The target is a SnoaL-like protein from Ilumatobacter fluminis.

Target sequence: MTAARRADVLAATLRALATYDRDVLTRTLAPDVRVWTPELATATRDELLAAIDQRDEAFGDVSVEVRPLDVGGLQACAEWTMSTQLVGSIELASGDVLEPNGSKIFLNGVAVADFDGDTIAALRQYWNVDSLYAQLGIER

Starting minibinder sequence: MEREEAKEILLEALREELGEEYEDLSEEELEEILDSDDGQLVIAVIQAYIRIFWGEEDYENIFDAAFDLVEERFGIN

In silico complex, binder last:
């Protein structure tokens, strides 16, 4: 697999994570993919799919842009930007329910993927958690 | 600019991970690390994170991300 192909697979994965596209994720992620983000850590693809299913109704109008970064080896790296809107209620860890108020959310991050053959075996993401919570109106 | 800053942050994270072993690395060995696939990956991520934090000085969060990757890529364990 070429570096350009790996970059395309990562971009497709990032878009699918944001749009909850299970068919794409099943094709791009290894069954035993390990995923780390500021909000979750999962050890299998099925665990990841279950985690993202919990959020598919709360956020709408998702737009994702992906900017690949030049890296070598059997890996890919990309910056991404996401905009979305809170359209459903979400339950915070405190037990409080955050109601939709038309808030627009903008989040920037970076993703690192390690490949095993044609699929992603490990995915790490980094973003500004404090910025996200501030946009949601959550005090820290 | 961002690249040179990212290299410095990578080297600081390497020093934290490797401890006394860092002091045994020659300039040539450090250059090999910086030029390696893993080194270039960490530099790219740090550069991206500096851009993401464009309005805030949050060195600790950038360093924590850099150290996380350095530990993963260059750690013994």

All structures and outcomes are computed rather than measured, with each effect drawn from a comparison of predicted interfaces.

The first candidate makes the mutations A48->P/R73->N in the starting design, which is the initial reference. Binder A48, in helix 4, rests against target E79 and V110, while R73, in helix 5, hydrogen-bonds to target Q75 and forms a salt bridge with D114. The candidate is a far poorer predicted binder, and it cannot be placed on the target with confidence. Proline may distort the helix, and asparagine cannot keep the salt bridge, but their effects are not separated.

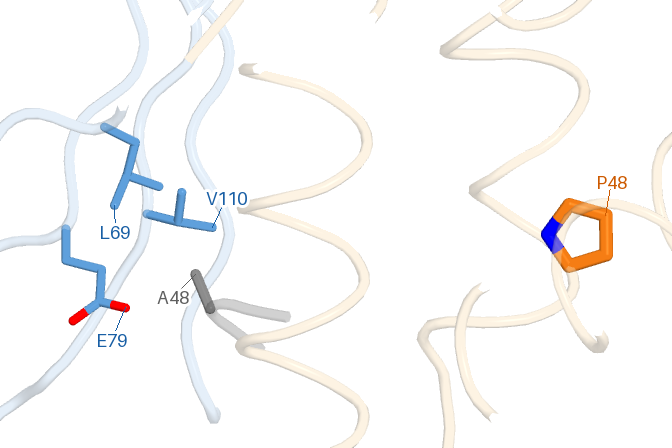
A48->P is overlaid on the earlier design's pose, with the old side chain gray, the new one orange, and target L69, E79 and V110 blue. Only one of the repeated predictions is pictured each time, with dashes for its possible hydrogen bonds; only those that persist from model to model count as bonds in the text.

L30->I/G75->K changes a binder residue in helix 3 and another in a loop, neither in regular contact with the target. The prediction is essentially unchanged. Both replacements also stay clear of the interface, which probably explains the indifference.

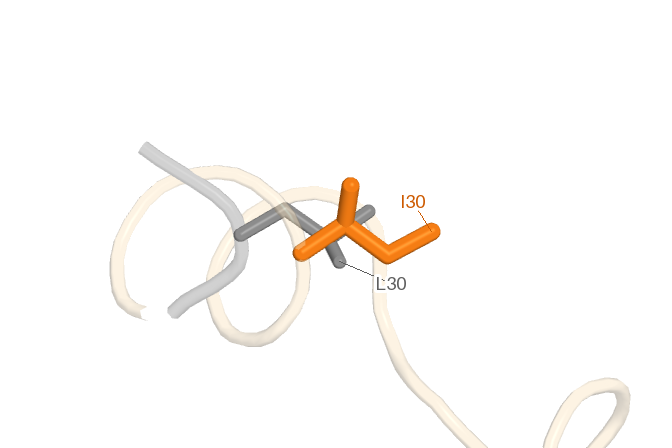
L30->I is shown with no target residue near enough to draw.

E56->A removes a charge from a binder loop position that has no lasting target contact. This candidate comes out level with the reference and is not kept. The alanine finds no partner either, and elsewhere binder A48 loses target V110 and binder E72 loses its salt bridge to target R124, at no evident cost.

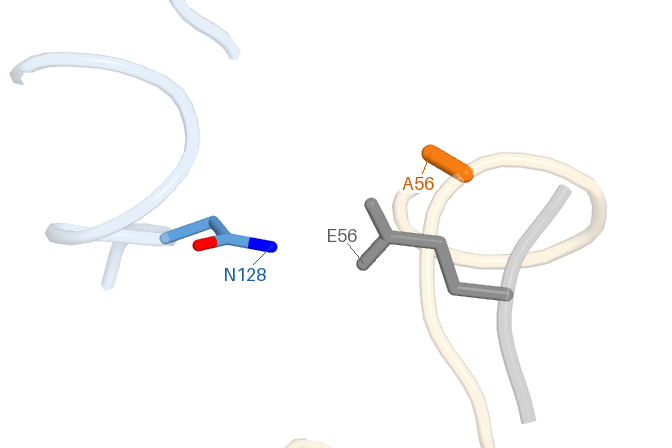
E56->A appears beside target N128.

W54->G strips a large aromatic side chain from the same loop, where it makes no consistent contact with the target. The mutation is computed to be favorable, and the candidate becomes the reference. G54 does not engage the target either, so its contacts do not explain the gain. Glycine may let the backbone turn more easily after helix 4.

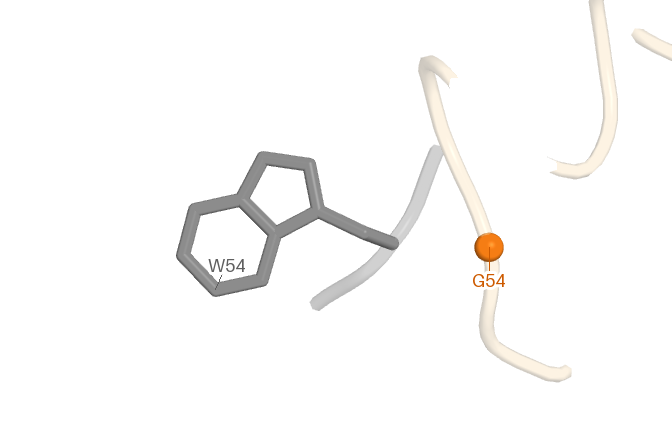
W54->G is shown with no target residue in drawing range.

E72->F replaces a helix 5 glutamate that packs against target R124 and forms a salt bridge with it, while lying near the like charge of target D114. The change is predicted to destabilize the complex. F72 still leans on R124 but cannot pair with its charge, and binder R73 loses its hydrogen bond to target Q75. Relief from D114 apparently does not repay these polar losses.

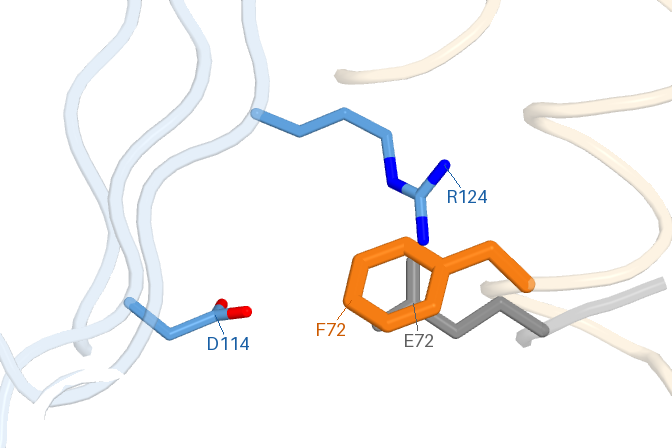
E72->F is drawn with target D114 and R124.

N61->M alters a helix 5 residue with no settled partner on the target. The computed effect is neutral, so the reference stands. M61 lies against target N128, and a little packing is gained and lost elsewhere, but nonpolar contact with this polar residue seems to be worth little.

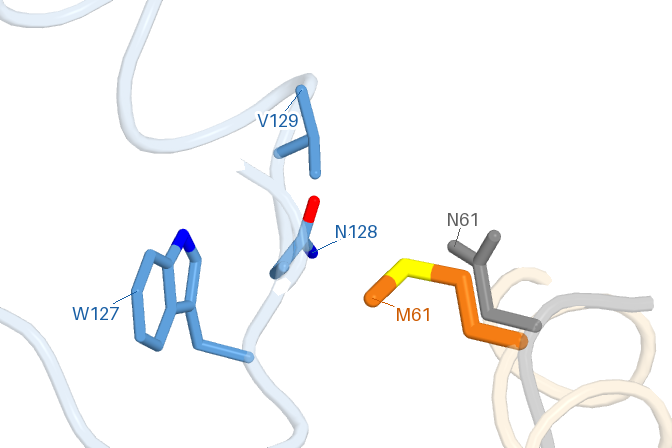
N61->M sits near target W127, N128 and V129.

A48->Q lengthens the small binder side chain that meets target E79 and V110. The candidate comes out far behind in the prediction, with no reliable bound arrangement. The likely cause is a lack of room where helix 4 lies against the target's strands. Together with the proline candidate, this suggests that the position needs a residue that is both small and comfortable in a helix.

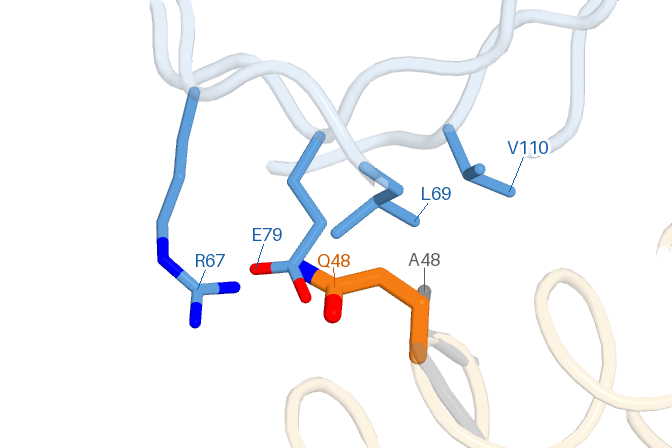
A48->Q is superimposed on the earlier design's pose, with target R67, L69, E79 and V110.

Y49->L exchanges a helix 4 tyrosine, which contacts target Y126 and W127, for a smaller aliphatic residue. The result is a far better predicted binder and becomes the reference, carrying G54 with it. L49 keeps only the Y126 contact. Binder V45 and I52 now reach target V110, and binder D68 adds packing against Y126, although binder F53 loses W127 and E72 loses its salt bridge. Leucine plausibly lets the helices settle more snugly onto the strands than the longer, polar-tipped tyrosine does.

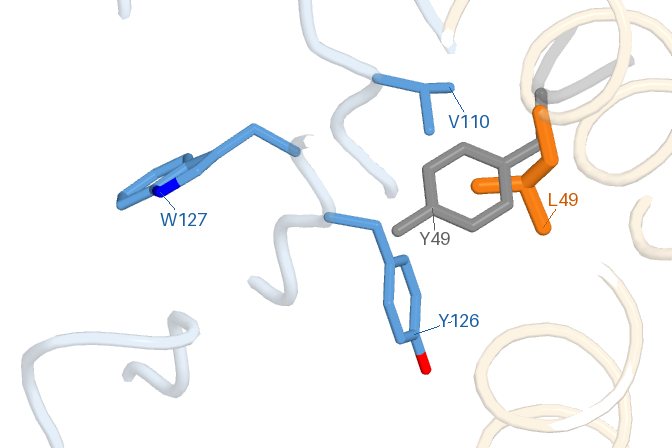
Y49->L is shown among target V110, Y126 and W127.

F53->S/D68->K changes both interface helices. Binder F53 lies against target N128, and binder D68 forms a salt bridge with target R124 while hydrogen-bonding to and packing against Y126. The pair is computed to be strongly unfavorable. Neither new residue holds a target contact, and binder L49 shifts from target Y126 to V110. Reversing the charge beside R124 is a likely cause, though losing the phenyl ring may also contribute.

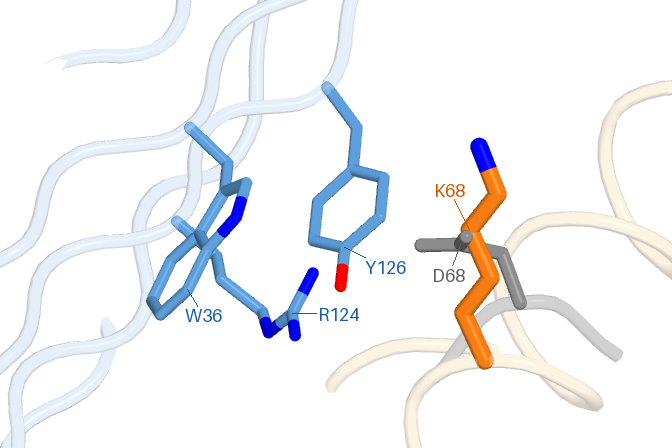
D68->K is drawn with target W36, R124 and Y126.

N61->K puts a positive charge where the binder's asparagine now only grazes target D130. Predicted binding stays about the same, and the mutation is not adopted here. K61 forms a salt bridge with D130, and binder L69 gains a backbone hydrogen bond to target Y126. The new ion pair may do little more than repay the cost of taking its charges out of water.

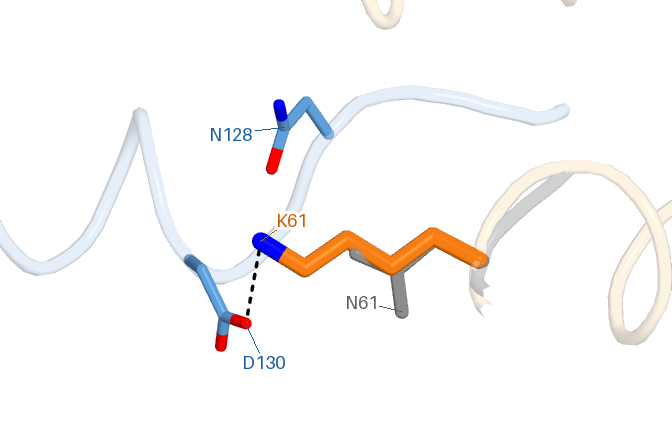
N61->K appears with target N128 and D130.

E72->K reverses the charge of a binder residue that, in the current reference, touches target R124 without a salt bridge and remains close to target D114. This candidate is expected to be a much weaker binder. K72 still contacts R124, now setting two positive charges together, while binder L41 loses target C77 and binder I52 loses target V110. The arginine thus appears to matter more than D114 in deciding which charge suits this position.

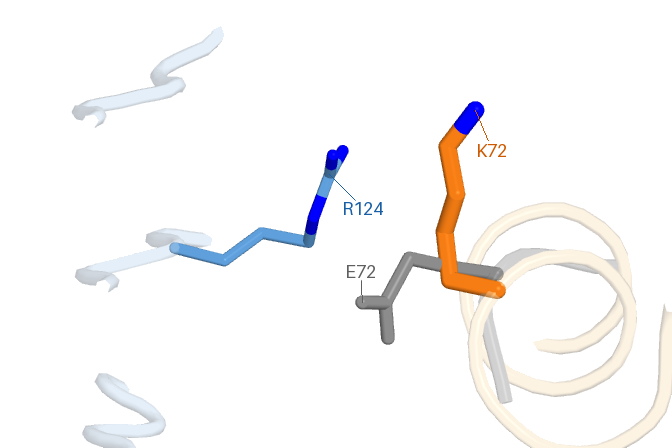
E72->K is shown next to target R124.

L41->Y/D68->W introduces two large aromatics. Binder L41, in helix 4, nestles among target V71, Q75, C77 and V112, and binder D68 links target R124 and Y126. The combination is predicted to destabilize the complex severely. Y41 retains only Q75 and V112, and W68 rests on R124 with neither the salt bridge nor the hydrogen bond. A poor fit at 41 and lost polar bonds at 68 could each be responsible.

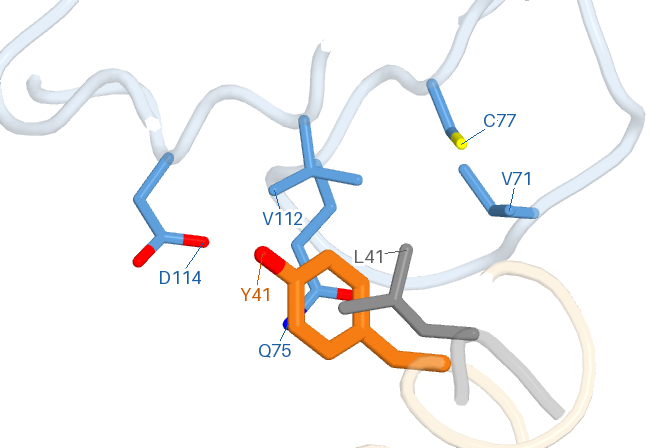
L41->Y is surrounded by target V71, Q75, C77, V112 and D114.

I52->H places a polar ring in helix 4, where isoleucine covers target N108, G109 and V110. It comes out behind in the prediction. H52 hydrogen-bonds to target E79 and keeps N108, but leaves G109 and V110, and binder L49 loses target Y126. Nonpolar coverage of this strand seems more valuable than the added hydrogen bond.

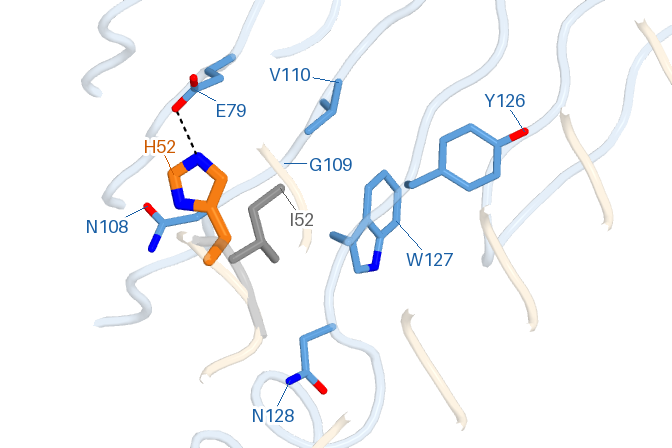
I52->H is drawn with target E79, N108, G109, V110, Y126, W127 and N128.

D38->Q/L41->Q changes a helix 4 aspartate that just brushes target Q75, along with the leucine seated among target V71, Q75, C77 and V112. The candidate is a far poorer predicted binder. Q38 remains marginal, and Q41 keeps its neighbors except V112. Putting an amide in a largely hydrophobic patch is the more likely cause, although neither mutation is tested alone.

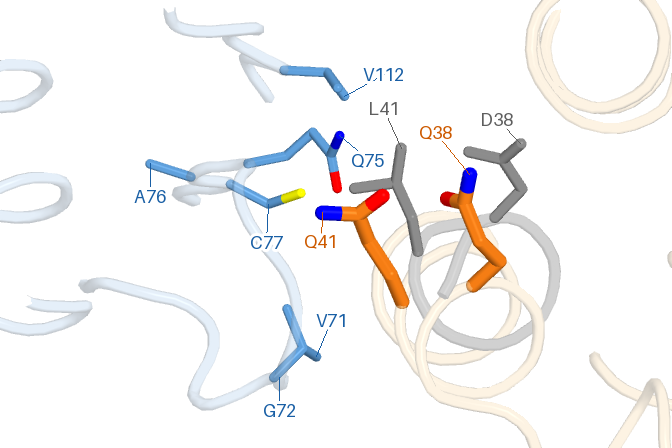
D38->Q/L41->Q appears with target V71, G72, Q75, A76, C77 and V112.

L49->V shortens the binder leucine that contacts target Y126. The mutation is computed to be unfavorable. V49 still touches Y126, binder V45 joins it, and binder E72 regains its salt bridge to target R124, so the contacts offer no clear explanation. Valine's shorter reach and lower helix propensity may make it a less comfortable fit.

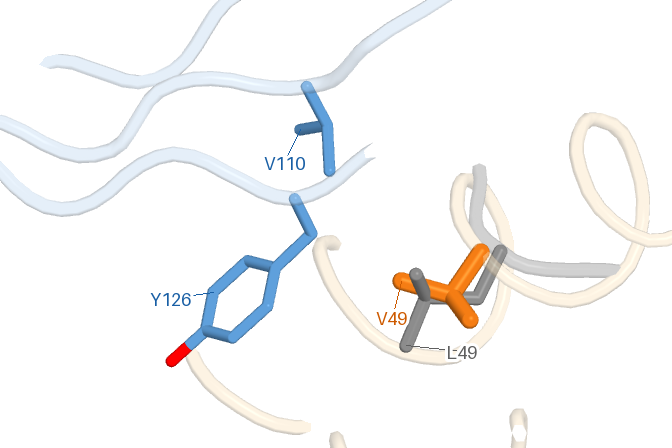
L49->V is shown beside target V110 and Y126.

L49->F/I52->N enlarges the binder residue on target Y126 and makes the one on target N108, G109 and V110 polar. A weaker binder is expected from this pair. F49 reaches both V110 and Y126, while N52 keeps N108, gives up G109 and V110, and hydrogen-bonds to target E79. The trade at 52 resembles that of histidine and may be similarly costly, but the ring at 49 could also be displacing the helix.

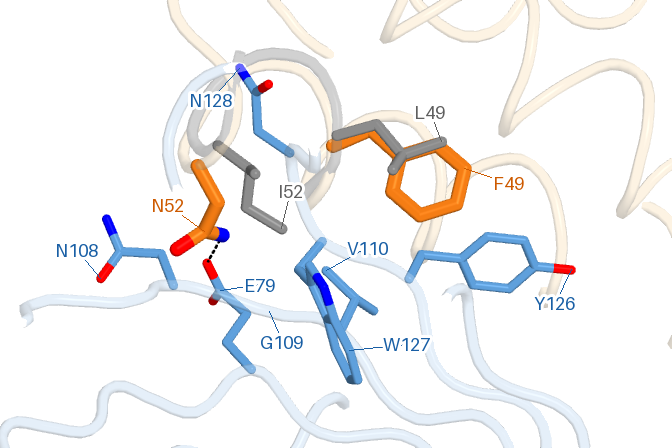
L49->F/I52->N is drawn with target E79, N108, G109, V110, Y126, W127 and N128.

D37->G/E72->R alters binder D37, which touches target G72 and makes a backbone hydrogen bond to Q75, and binder E72, which lies against target R124. The candidate falls behind the reference in the prediction. G37 has no lasting contact, and R72 brings its positive charge up against R124. Repulsion would agree with the lysine result, though glycine in helix 4 may share the blame.

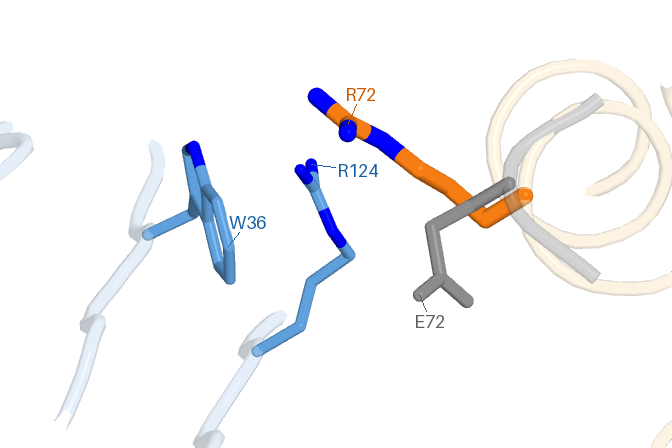
E72->R sits near target W36 and R124.

N61->K/L69->F combines two helix 5 mutations, at an asparagine that skims target D130 and a leucine that rests on target Y126. Together they are predicted to stabilize the complex, and the candidate becomes the reference. K61 again pairs with D130, while F69 spreads across target V112, R124 and Y126 and makes a backbone hydrogen bond to Y126. Binder D38 also gains a hydrogen bond to target Q75. Since N61->K alone is neutral on the same background, the gain probably comes from the phenylalanine's broader packing, though help from the lysine is not excluded.

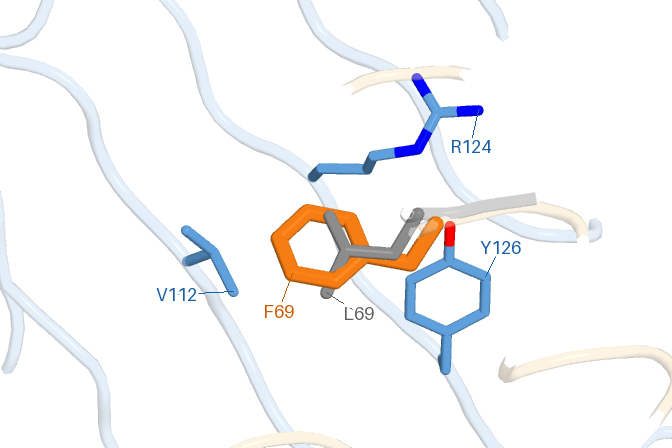
L69->F is shown against target V112, R124 and Y126.

The best design overall carries Y49->L/W54->G/N61->K/L69->F. It is a far better predicted binder than the starting design, and its interface is modelled with confidence.

Final minibinder sequence: MEREEAKEILLEALREELGEEYEDLSEEELEEILDSDDGQLVIAVIQALIRIFGGEEDYEKIFDAAFDFVEERFGIN

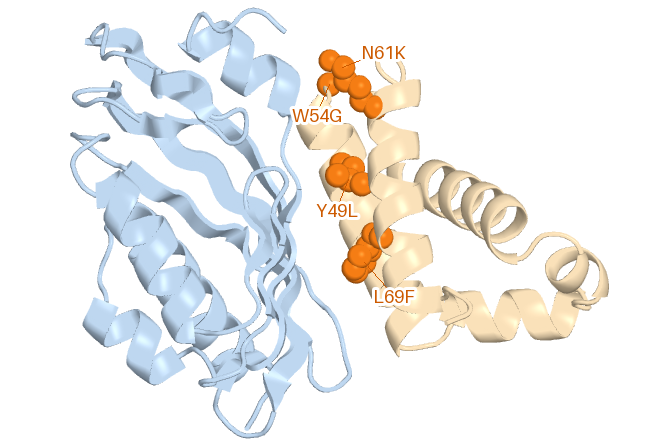
The final complex has the target in pale blue and the binder in pale orange, with side chains that differ from the start as orange spheres.

The predictions favor a binder that lays closely fitted nonpolar side chains across the target's strands. On binder helix 4, that means leucine at 41 against target V71, C77 and V112, valine at 45 and a small alanine at 48 over target V110, leucine at 49 on target Y126, and isoleucine at 52 along target N108 to V110. On helix 5, phenylalanine at 69 appears to extend this packing across target V112, R124 and Y126. Glycine is preferred to tryptophan at binder loop position 54, for reasons the contacts do not reveal.

Around that core, the favored design matches the target's charges, with binder D68 and E72 facing target R124, binder R51 paired with target E79, and binder R73 with target D114. The bridge from binder K61 to target D130 adds little by itself. The predictions argue against glutamine at 48, tyrosine or valine at 49, polar residues at 52, and replacing the acid at 72, especially with lysine. With less certainty, because the evidence comes from paired mutations, they also discourage proline at 48, a polar or bulky residue at 41, and giving up the aspartate at 68.